The target was the antitoxin SocA-like Panacea domain-containing protein.

Target sequence: MEKILNVAEYIFKEYYRVTGELIDEMKLQKLLYFSQRETLAILNKPLFNEEFEGWKYGPISRGVRTVFTKDGINTDTEDIKSESKYIINNIILEYGSLASWKLSKISHKEVSWLNSRKDLKDGENGNRKIKLEDIKEDAKKVKPYDHVWDMYYDEFEDVIQ

Starting minibinder sequence: MSEKEKELRRKIREAAEARLEEGESRLSDLARNNPEELTPEKRRYLLYGIGRMADVIERYSEE

Co-folded model of the target and the binder:
Amino acid sequence: MEKILNVAEYIFKEYYRVTGELIDEMKLQKLLYFSQRETLAILNKPLFNEEFEGWKYGPISRGVRTVFTKDGINTDTEDIKSESKYIINNIILEYGSLASWKLSKISHKEVSWLNSRKDLKDGENGNRKIKLEDIKEDAKKVKPYDHVWDMYYDEFEDVIQ
Amino acid sequence: MSEKEKELRRKIREAAEARLEEGESRLSDLARNNPEELTPEKRRYLLYGIGRMADVIERYSEE
Repeated sequence: MEKILNVAEYIFKEYYRVTGELIDEMKLQKLLYFSQRETLAILNKPLFNEEFEGWKYGPISRGVRTVFTKDGINTDTEDIKSESKYIINNIILEYGSLASWKLSKISHKEVSWLNSRKDLKDGENGNRKIKLEDIKEDAKKVKPYDHVWDMYYDEFEDVIQ
Repeated sequence: MSEKEKELRRKIREAAEARLEEGESRLSDLARNNPEELTPEKRRYLLYGIGRMADVIERYSEE
């Protein structure tokens, strides 16, 4: 189990290492959400216990927002586990190169975000908590697996059972 | 597309290619040499990563 601020600092540094650019807050918040969703998809456990809120622009962690600066996370952080880095690195490459408007479009289709926005009009401000169980439901929909699974299934069939 | 954008897309594609190759090599090595270490969880872990990197490679190879 990681602390969200440690994950946020890791994403900030790794995004810069890969792209040469400083990540903005809105993209960082989206990569945090997608990292949590991916960890739930792979491990059936959350990456961190801190919750998101369903803001009109997408899932937001207030804890991260409070300490985010253009130069990094403005507080002391600790390193994260290699297993966490593997998942997060894949998410940085998968989603980090997409434009912010595309990431917003993806997040606005998430059941987790939509449920937190129930009865709000489009564009209306809101800050209800996003339920972890709803993130788990979204995690079921985003497997990359069909073509890759078929490629490796026969080779590992006896091991998988 | 700008030259800066073309360079970023190339960097992302090449990183994804390297990570895909590493994931495939690890999966093959475990299957061949240490199959008892290839637990369902580790297999899922590696296959998700391989699939994500394959998606990234495809996205940036057609442009």

All structures and outcomes here are predictions, obtained by scoring modelled interfaces rather than by experiment.

## Variant 1: positions 45 and 46

Y45F and L46A left the ranking about level, so the starting binder remained the working design. Binder Y45 had rested against target I42, E83, Y86 and I87, hydrogen-bonding to the E83 backbone. Phenylalanine lost that bond but kept those neighbors and added target L43, suggesting that nonpolar packing mattered more than the hydroxyl. Position 46 only grazed target Y86 in either form.

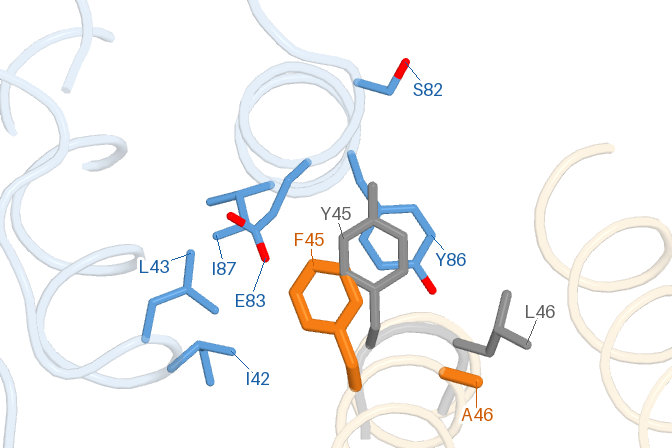
Y45F and L46A near target I42, L43, E83, Y86 and I87, with old side chains gray, new ones orange and target residues blue. The close-ups each come from a single predicted structure, whose polar contacts are dashed; the text counts only contacts that most of the models share.

## Variant 2: positions 15, 19, 48 and 56

A15K, R19H, Y48S and V56Y ranked far worse, with no reliable placement on the target. In the working design, binder A15 and V56 met target L93, R19 hydrogen-bonded to target Y86 and N90, and Y48 lay against target I42, K143 and P144. Crowding at L93 or loss of the tyrosine ring could each have contributed.

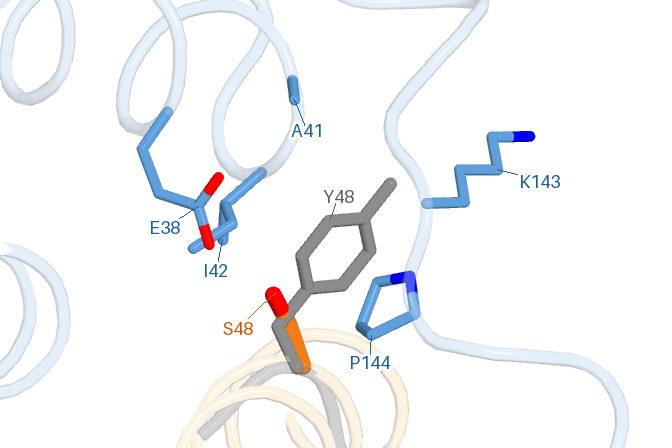
Y48S, laid onto the working design's pose, near target I42, K143 and P144.

## Variant 3: positions 4, 24, 56 and 59

K4A, E24Q, V56Q and R59K were predicted to destabilize the complex greatly, and the binding mode became uncertain. Binder V56 had covered target L93 and E94, while R59 had formed a salt bridge to target E94 and a hydrogen bond to its backbone. Glutamine may have suited the leucine surface poorly, and lysine offers fewer hydrogen-bond donors than arginine, but neither edit was tested alone.

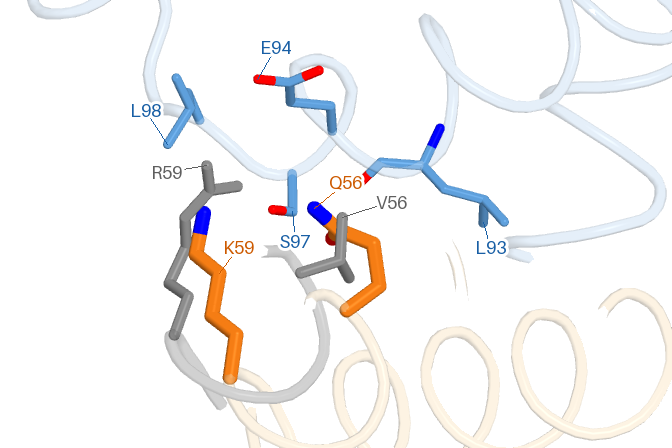
V56Q and R59K beside target L93, E94, S97 and L98.

## Variant 4: positions 11, 24, 41 and 47

The variant carrying K11W, E24W, E41F and L47V was far inferior by the score and yielded no trustworthy complex. Binder K11 and E41 had made only marginal contacts, whereas E24 had hydrogen-bonded to target Y152 and L47 had nestled against target V148, W149 and Y152. The three large rings may have been hard to accommodate, and valine has less reach than leucine.

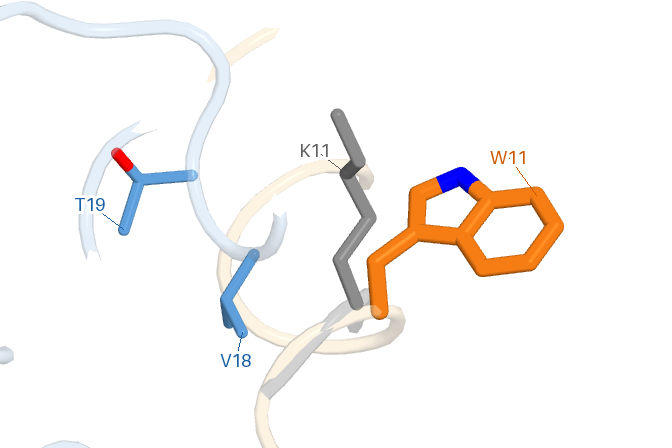
K11W, laid onto the working design's pose, beside target V18 and T19.

## Variant 5: positions 8, 19, 27 and 60

L8E, R19V, L27V and Y60W ranked far worse, and the binder could not be placed with confidence. Binder L8 had touched target T19, L27 had met target Y152 and F156, and Y60 had bonded to target S97. Valine could not supply the side-chain hydrogen bonds that binder R19 had made to target Y86 and N90, one plausible cost among several.

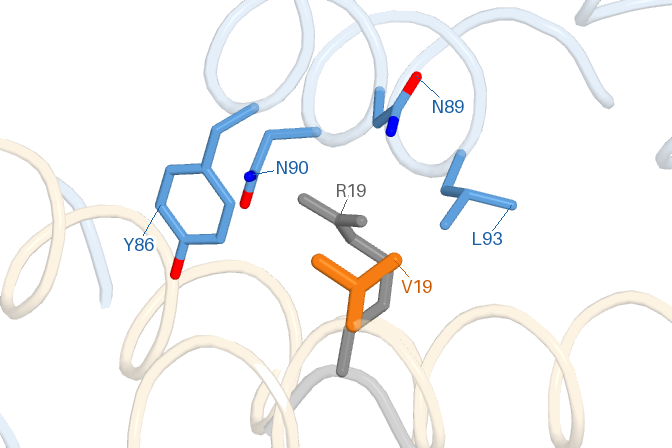
R19V near target Y86, N89, N90 and L93.

## Variant 6: positions 12, 27, 38 and 44

I12V, L27M, L38F and R44M were inferior by the score. Binder V12 met target S97 instead of L93, and M44 lacked the arginine's hydrogen bond to the target A41 backbone. Binder R59 also lost its salt bridge to target E94. These losses probably mattered more than binder M27, which kept leucine's partners, or F38, which just brushed target V159.

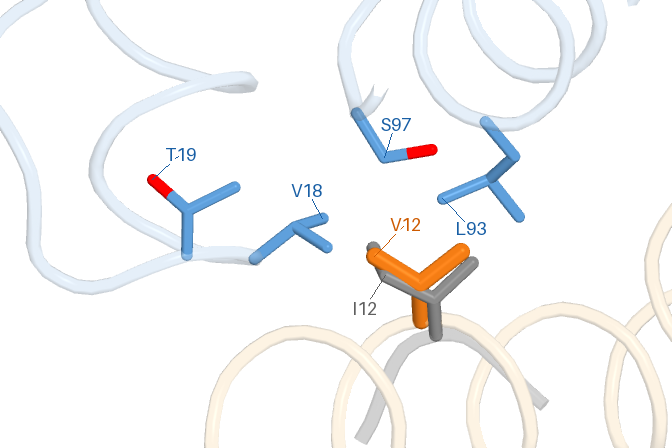
I12V among target V18, T19, L93 and S97.

## Variant 7: positions 46 and 48

L46V and Y48E were predicted to destabilize the complex severely, leaving no dependable pose. Binder L46 had scarcely reached target Y86, making Y48E the likelier cause. It removed the ring lying against target I42, K143 and P144 and introduced a negative charge near target E38. Valine's weaker preference for helices may have added to the cost.

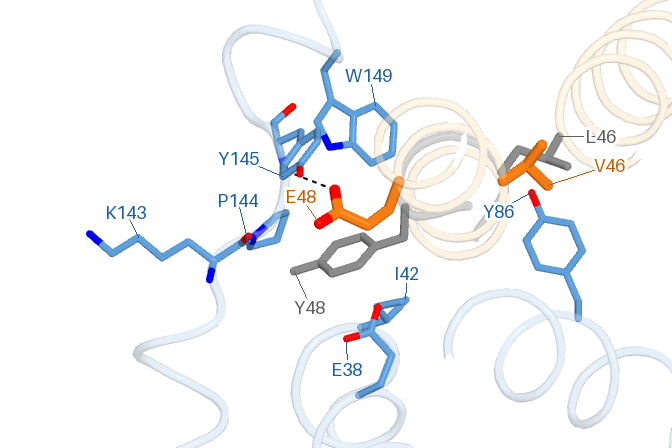
Y48E and L46V near target E38, I42, Y86, K143 and P144.

## Variant 8: positions 41, 51, 52 and 56

With E41F, G51V, R52G and V56F, the design ranked far worse. Binder R52 had formed a salt bridge with target E38, bonded to the V142 backbone and lain against E94 and P144. Glycine kept none of this, a likely major loss. Binder F56 retained valine's partners and V51 reached target W149, but the binder moved, and its L45-side of the helix contacts were rearranged, with Y45 leaving target I42.

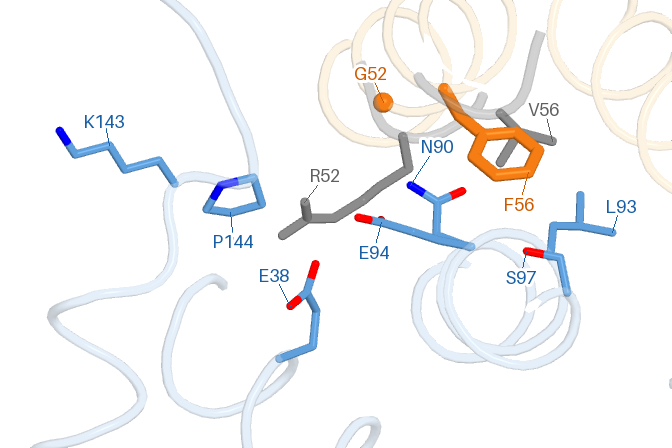
R52G and V56F near target E38, L93, E94 and P144.

## Variant 9: positions 8, 19, 45 and 52

L8F, R19K, Y45L and R52K ranked better and were carried forward as the working design. Binder F8 extended leucine's contact with target T19 to E21 and S97. Binder K19 traded hydrogen bonds for packing against target Y86, N89 and N90, while L45 still covered target I42, Y86 and I87. Binder K52 formed salt bridges to both target E38 and E94, where arginine had bridged only to E38. The broader ring and the added charge pairing were both plausible sources of the gain.

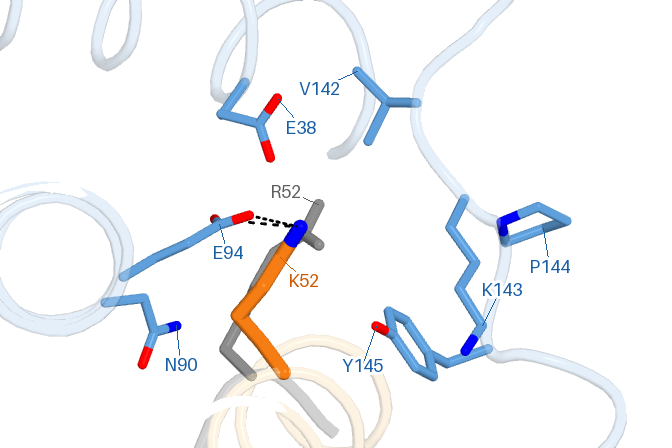
R52K among target E38, E94, V142 and Y145.

## Variant 10: positions 19 and 23

K19Q and G23S were predicted to stabilize the complex, and both entered the working design. Binder Q19 hydrogen-bonded to target N90, which lysine had merely rested against. Binder G23 had hardly touched target Y86, but serine both contacted it and hydrogen-bonded to it. Neutral polar groups appeared well matched to this tyrosine and asparagine, although the two edits' shares could not be separated.

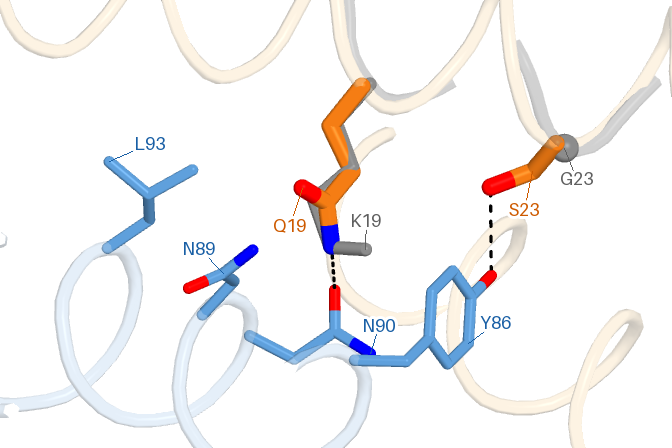
K19Q and G23S beside target Y86, N89 and N90.

## Variant 11: positions 8, 31, 47 and 55

F8H, A31S, L47E and D55G proved inferior by the score. Binder H8 kept phenylalanine's contacts with target T19 and S97, but S31 left target F156 and E47 left target V148 and W149. Binder G55 gave up a salt bridge to target K143 and a hydrogen bond to Y145. The binder also repositioned, so the decline may have reflected several losses together, including polar groups replacing nonpolar ones.

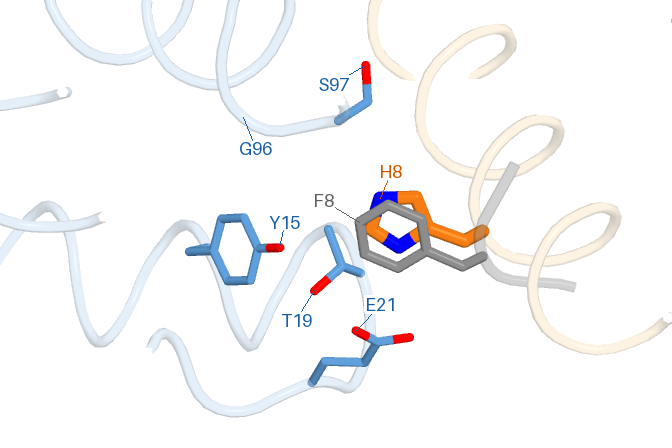
F8H near target Y15, T19, E21 and S97.

## Variant 12: positions 38, 41, 46 and 52

The combination of L38D, E41L, L46E and K52R ranked far worse. The contacts explained little of this: binder R52 kept both of lysine's salt bridges, E46 gained hydrogen bonds to target Y86, and L41 escaped a like-charge pairing with target E83. Binder D38 lost only a faint contact with target W149, though binder E24, L27 and S28 also lost packing against target Y152, W149 and F156, respectively.

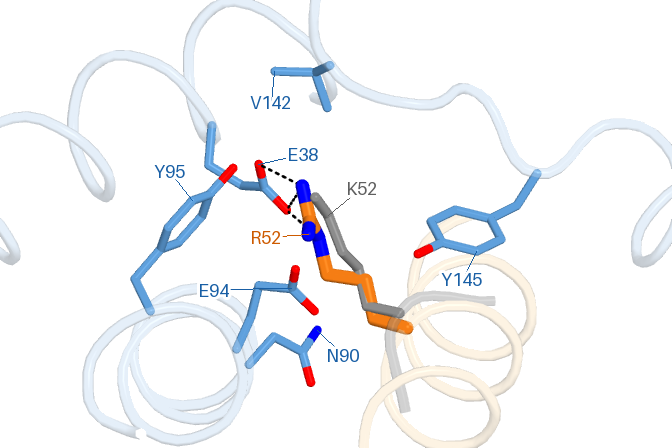
K52R among target E38, N90, E94 and Y145.

## Variant 13: positions 41, 43, 55 and 60

E41T, R43A, D55G and Y60L were superior by the score, and this variant became the working design. Threonine removed the negative charge of binder E41 near target E83, plausibly easing repulsion. The other edits shed contacts: binder A43 with target W149, G55 with target K143 and Y145, and L60 its hydrogen bonds to target S97.

The binder settled differently, its E24 leaving target Y152 while its I12 reached target T19, R44 the target A41 backbone, and Y48 target V142. This new fit may have outweighed the losses. D55G had also appeared in the lower-ranked variant 11, so it could not be credited alone.

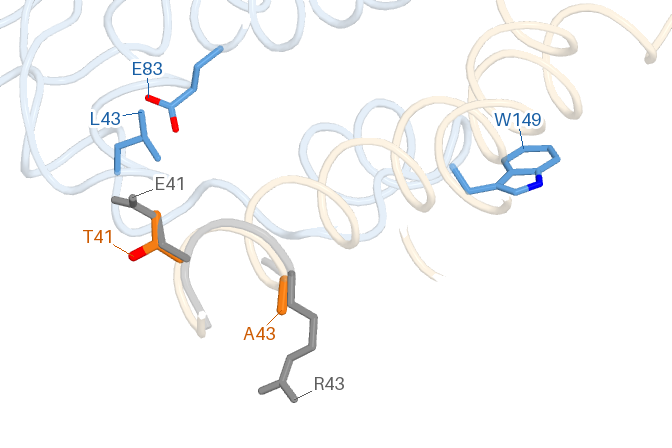
E41T and R43A near target L43, E83 and W149.

## Variant 14: positions 16 and 46

A16T and L46Q were predicted to destabilize the complex. Both positions remained at the fringe, with 16 near target L93 and 46 near target Y86. However, binder I12 and A15 both lost their packing against target L93, while binder Q19 gained it. The branched threonine may have disturbed how the first helix sat on that leucine.

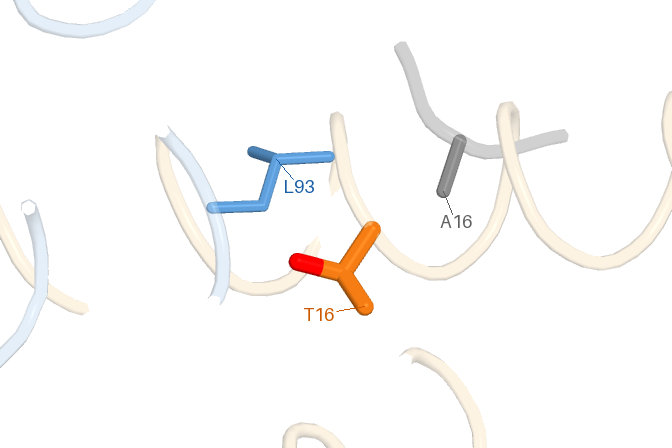
A16T beside target L93.

## Variant 15: positions 8, 12, 55 and 60

F8V, I12A, G55P and L60K ranked worse. Binder V8 no longer reached target Y15, and A12 only skimmed the target where isoleucine had fitted against T19, L93 and S97. The binder moved, and its K4 lost a salt bridge to target E21. Reduced nonpolar bulk was a likely cause, though binder P55 could have strained its helix without touching the target.

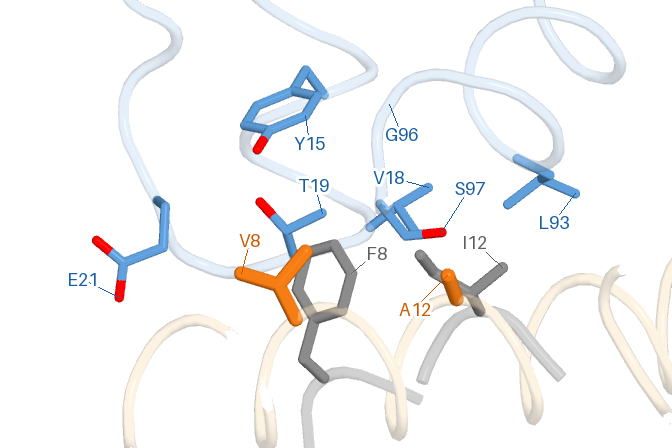
F8V and I12A near target Y15, T19, L93 and S97.

## Variant 16: positions 4, 45, 47 and 55

K4Y, L45H, L47A and G55S were far inferior by the score. Binder Y4 replaced a salt bridge to target E21 with a hydrogen bond and packing. Binder H45 kept leucine's neighbors, target I42, Y86 and I87, but its polar ring probably suited them less well. Binder positions 47 and 55 had little contact before or after. The binder's orientation changed, and its R44 lost the bond to the target A41 backbone.

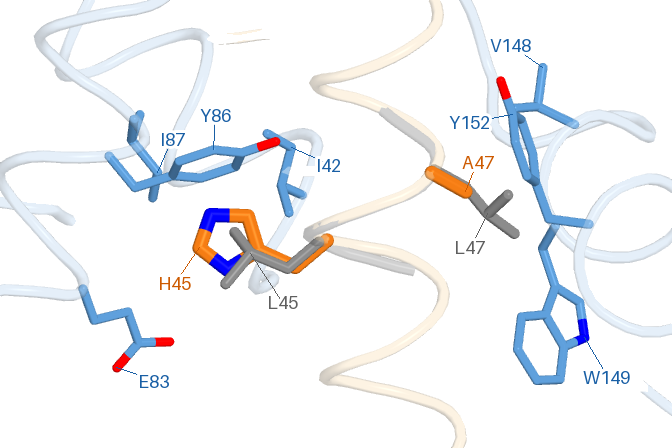
L45H and L47A, with the old binder laid onto the new pose, near target I42, Y86, I87 and W149.

## Variant 17: positions 19 and 28

Q19K and S28A ranked worse. Binder K19 still hydrogen-bonded to target N90 but lay against N89 and N90 instead of Y86, while position 28 made no lasting contact in either form. Binder R44 lost its bond to the target A41 backbone, and Y48 its contact with target K143. Together with variant 10, this suggested a preference for glutamine over lysine, although each comparison included a second edit.

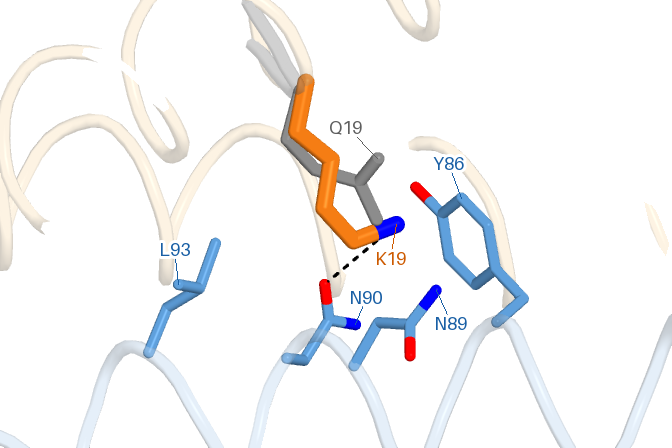
Q19K beside target Y86, N89, N90 and L93.

## What the predictions favored

Variant 13 was the best overall, ranking far better than the start with a confidently predicted interface. It carried L8F, R19Q, G23S, E41T, R43A, Y45L, R52K, D55G and Y60L.

Final sequence: MSEKEKEFRRKIREAAEAQLEESESRLSDLARNNPEELTPTKARLLLYGIGKMAGVIERLSEE

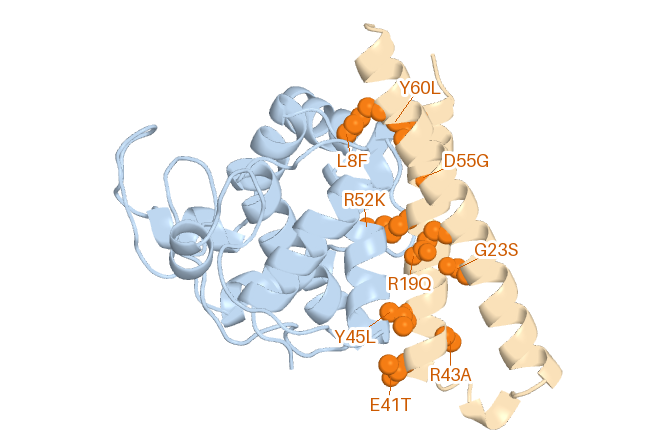
The whole final complex, with the target pale blue, the binder pale orange and side chains changed from the start as orange spheres.

The predictions favored nonpolar cover for target L93, supplied by binder I12, A15, M53 and V56, with aromatic F8 nearby against target Y15 and T19. They also favored leucine or phenylalanine at binder position 45, against target I42, Y86 and I87, and tyrosine at 48, between target I42 and the V142 to P144 loop.

Around this packing, the preferred polar groups were neutral hydrogen-bonders at binder positions 19 and 23, facing target N90 and Y86, and positive side chains at 4 and 52. In the final model, binder K4 paired with target E21 and K52 with target E94 and D146, while R44 and R59 bonded to the target backbone. Contacts with target W149, Y152 and F156 appeared dispensable in that pose.

Since edits always came in groups, the cautions applied to patterns rather than single residues. The predictions argued against shrinking binder positions 12 or 52, replacing Y48 with a small or acidic residue, putting bulky or polar groups at 56, introducing histidine at 45, and possibly leaving an acid at 41 near target E83.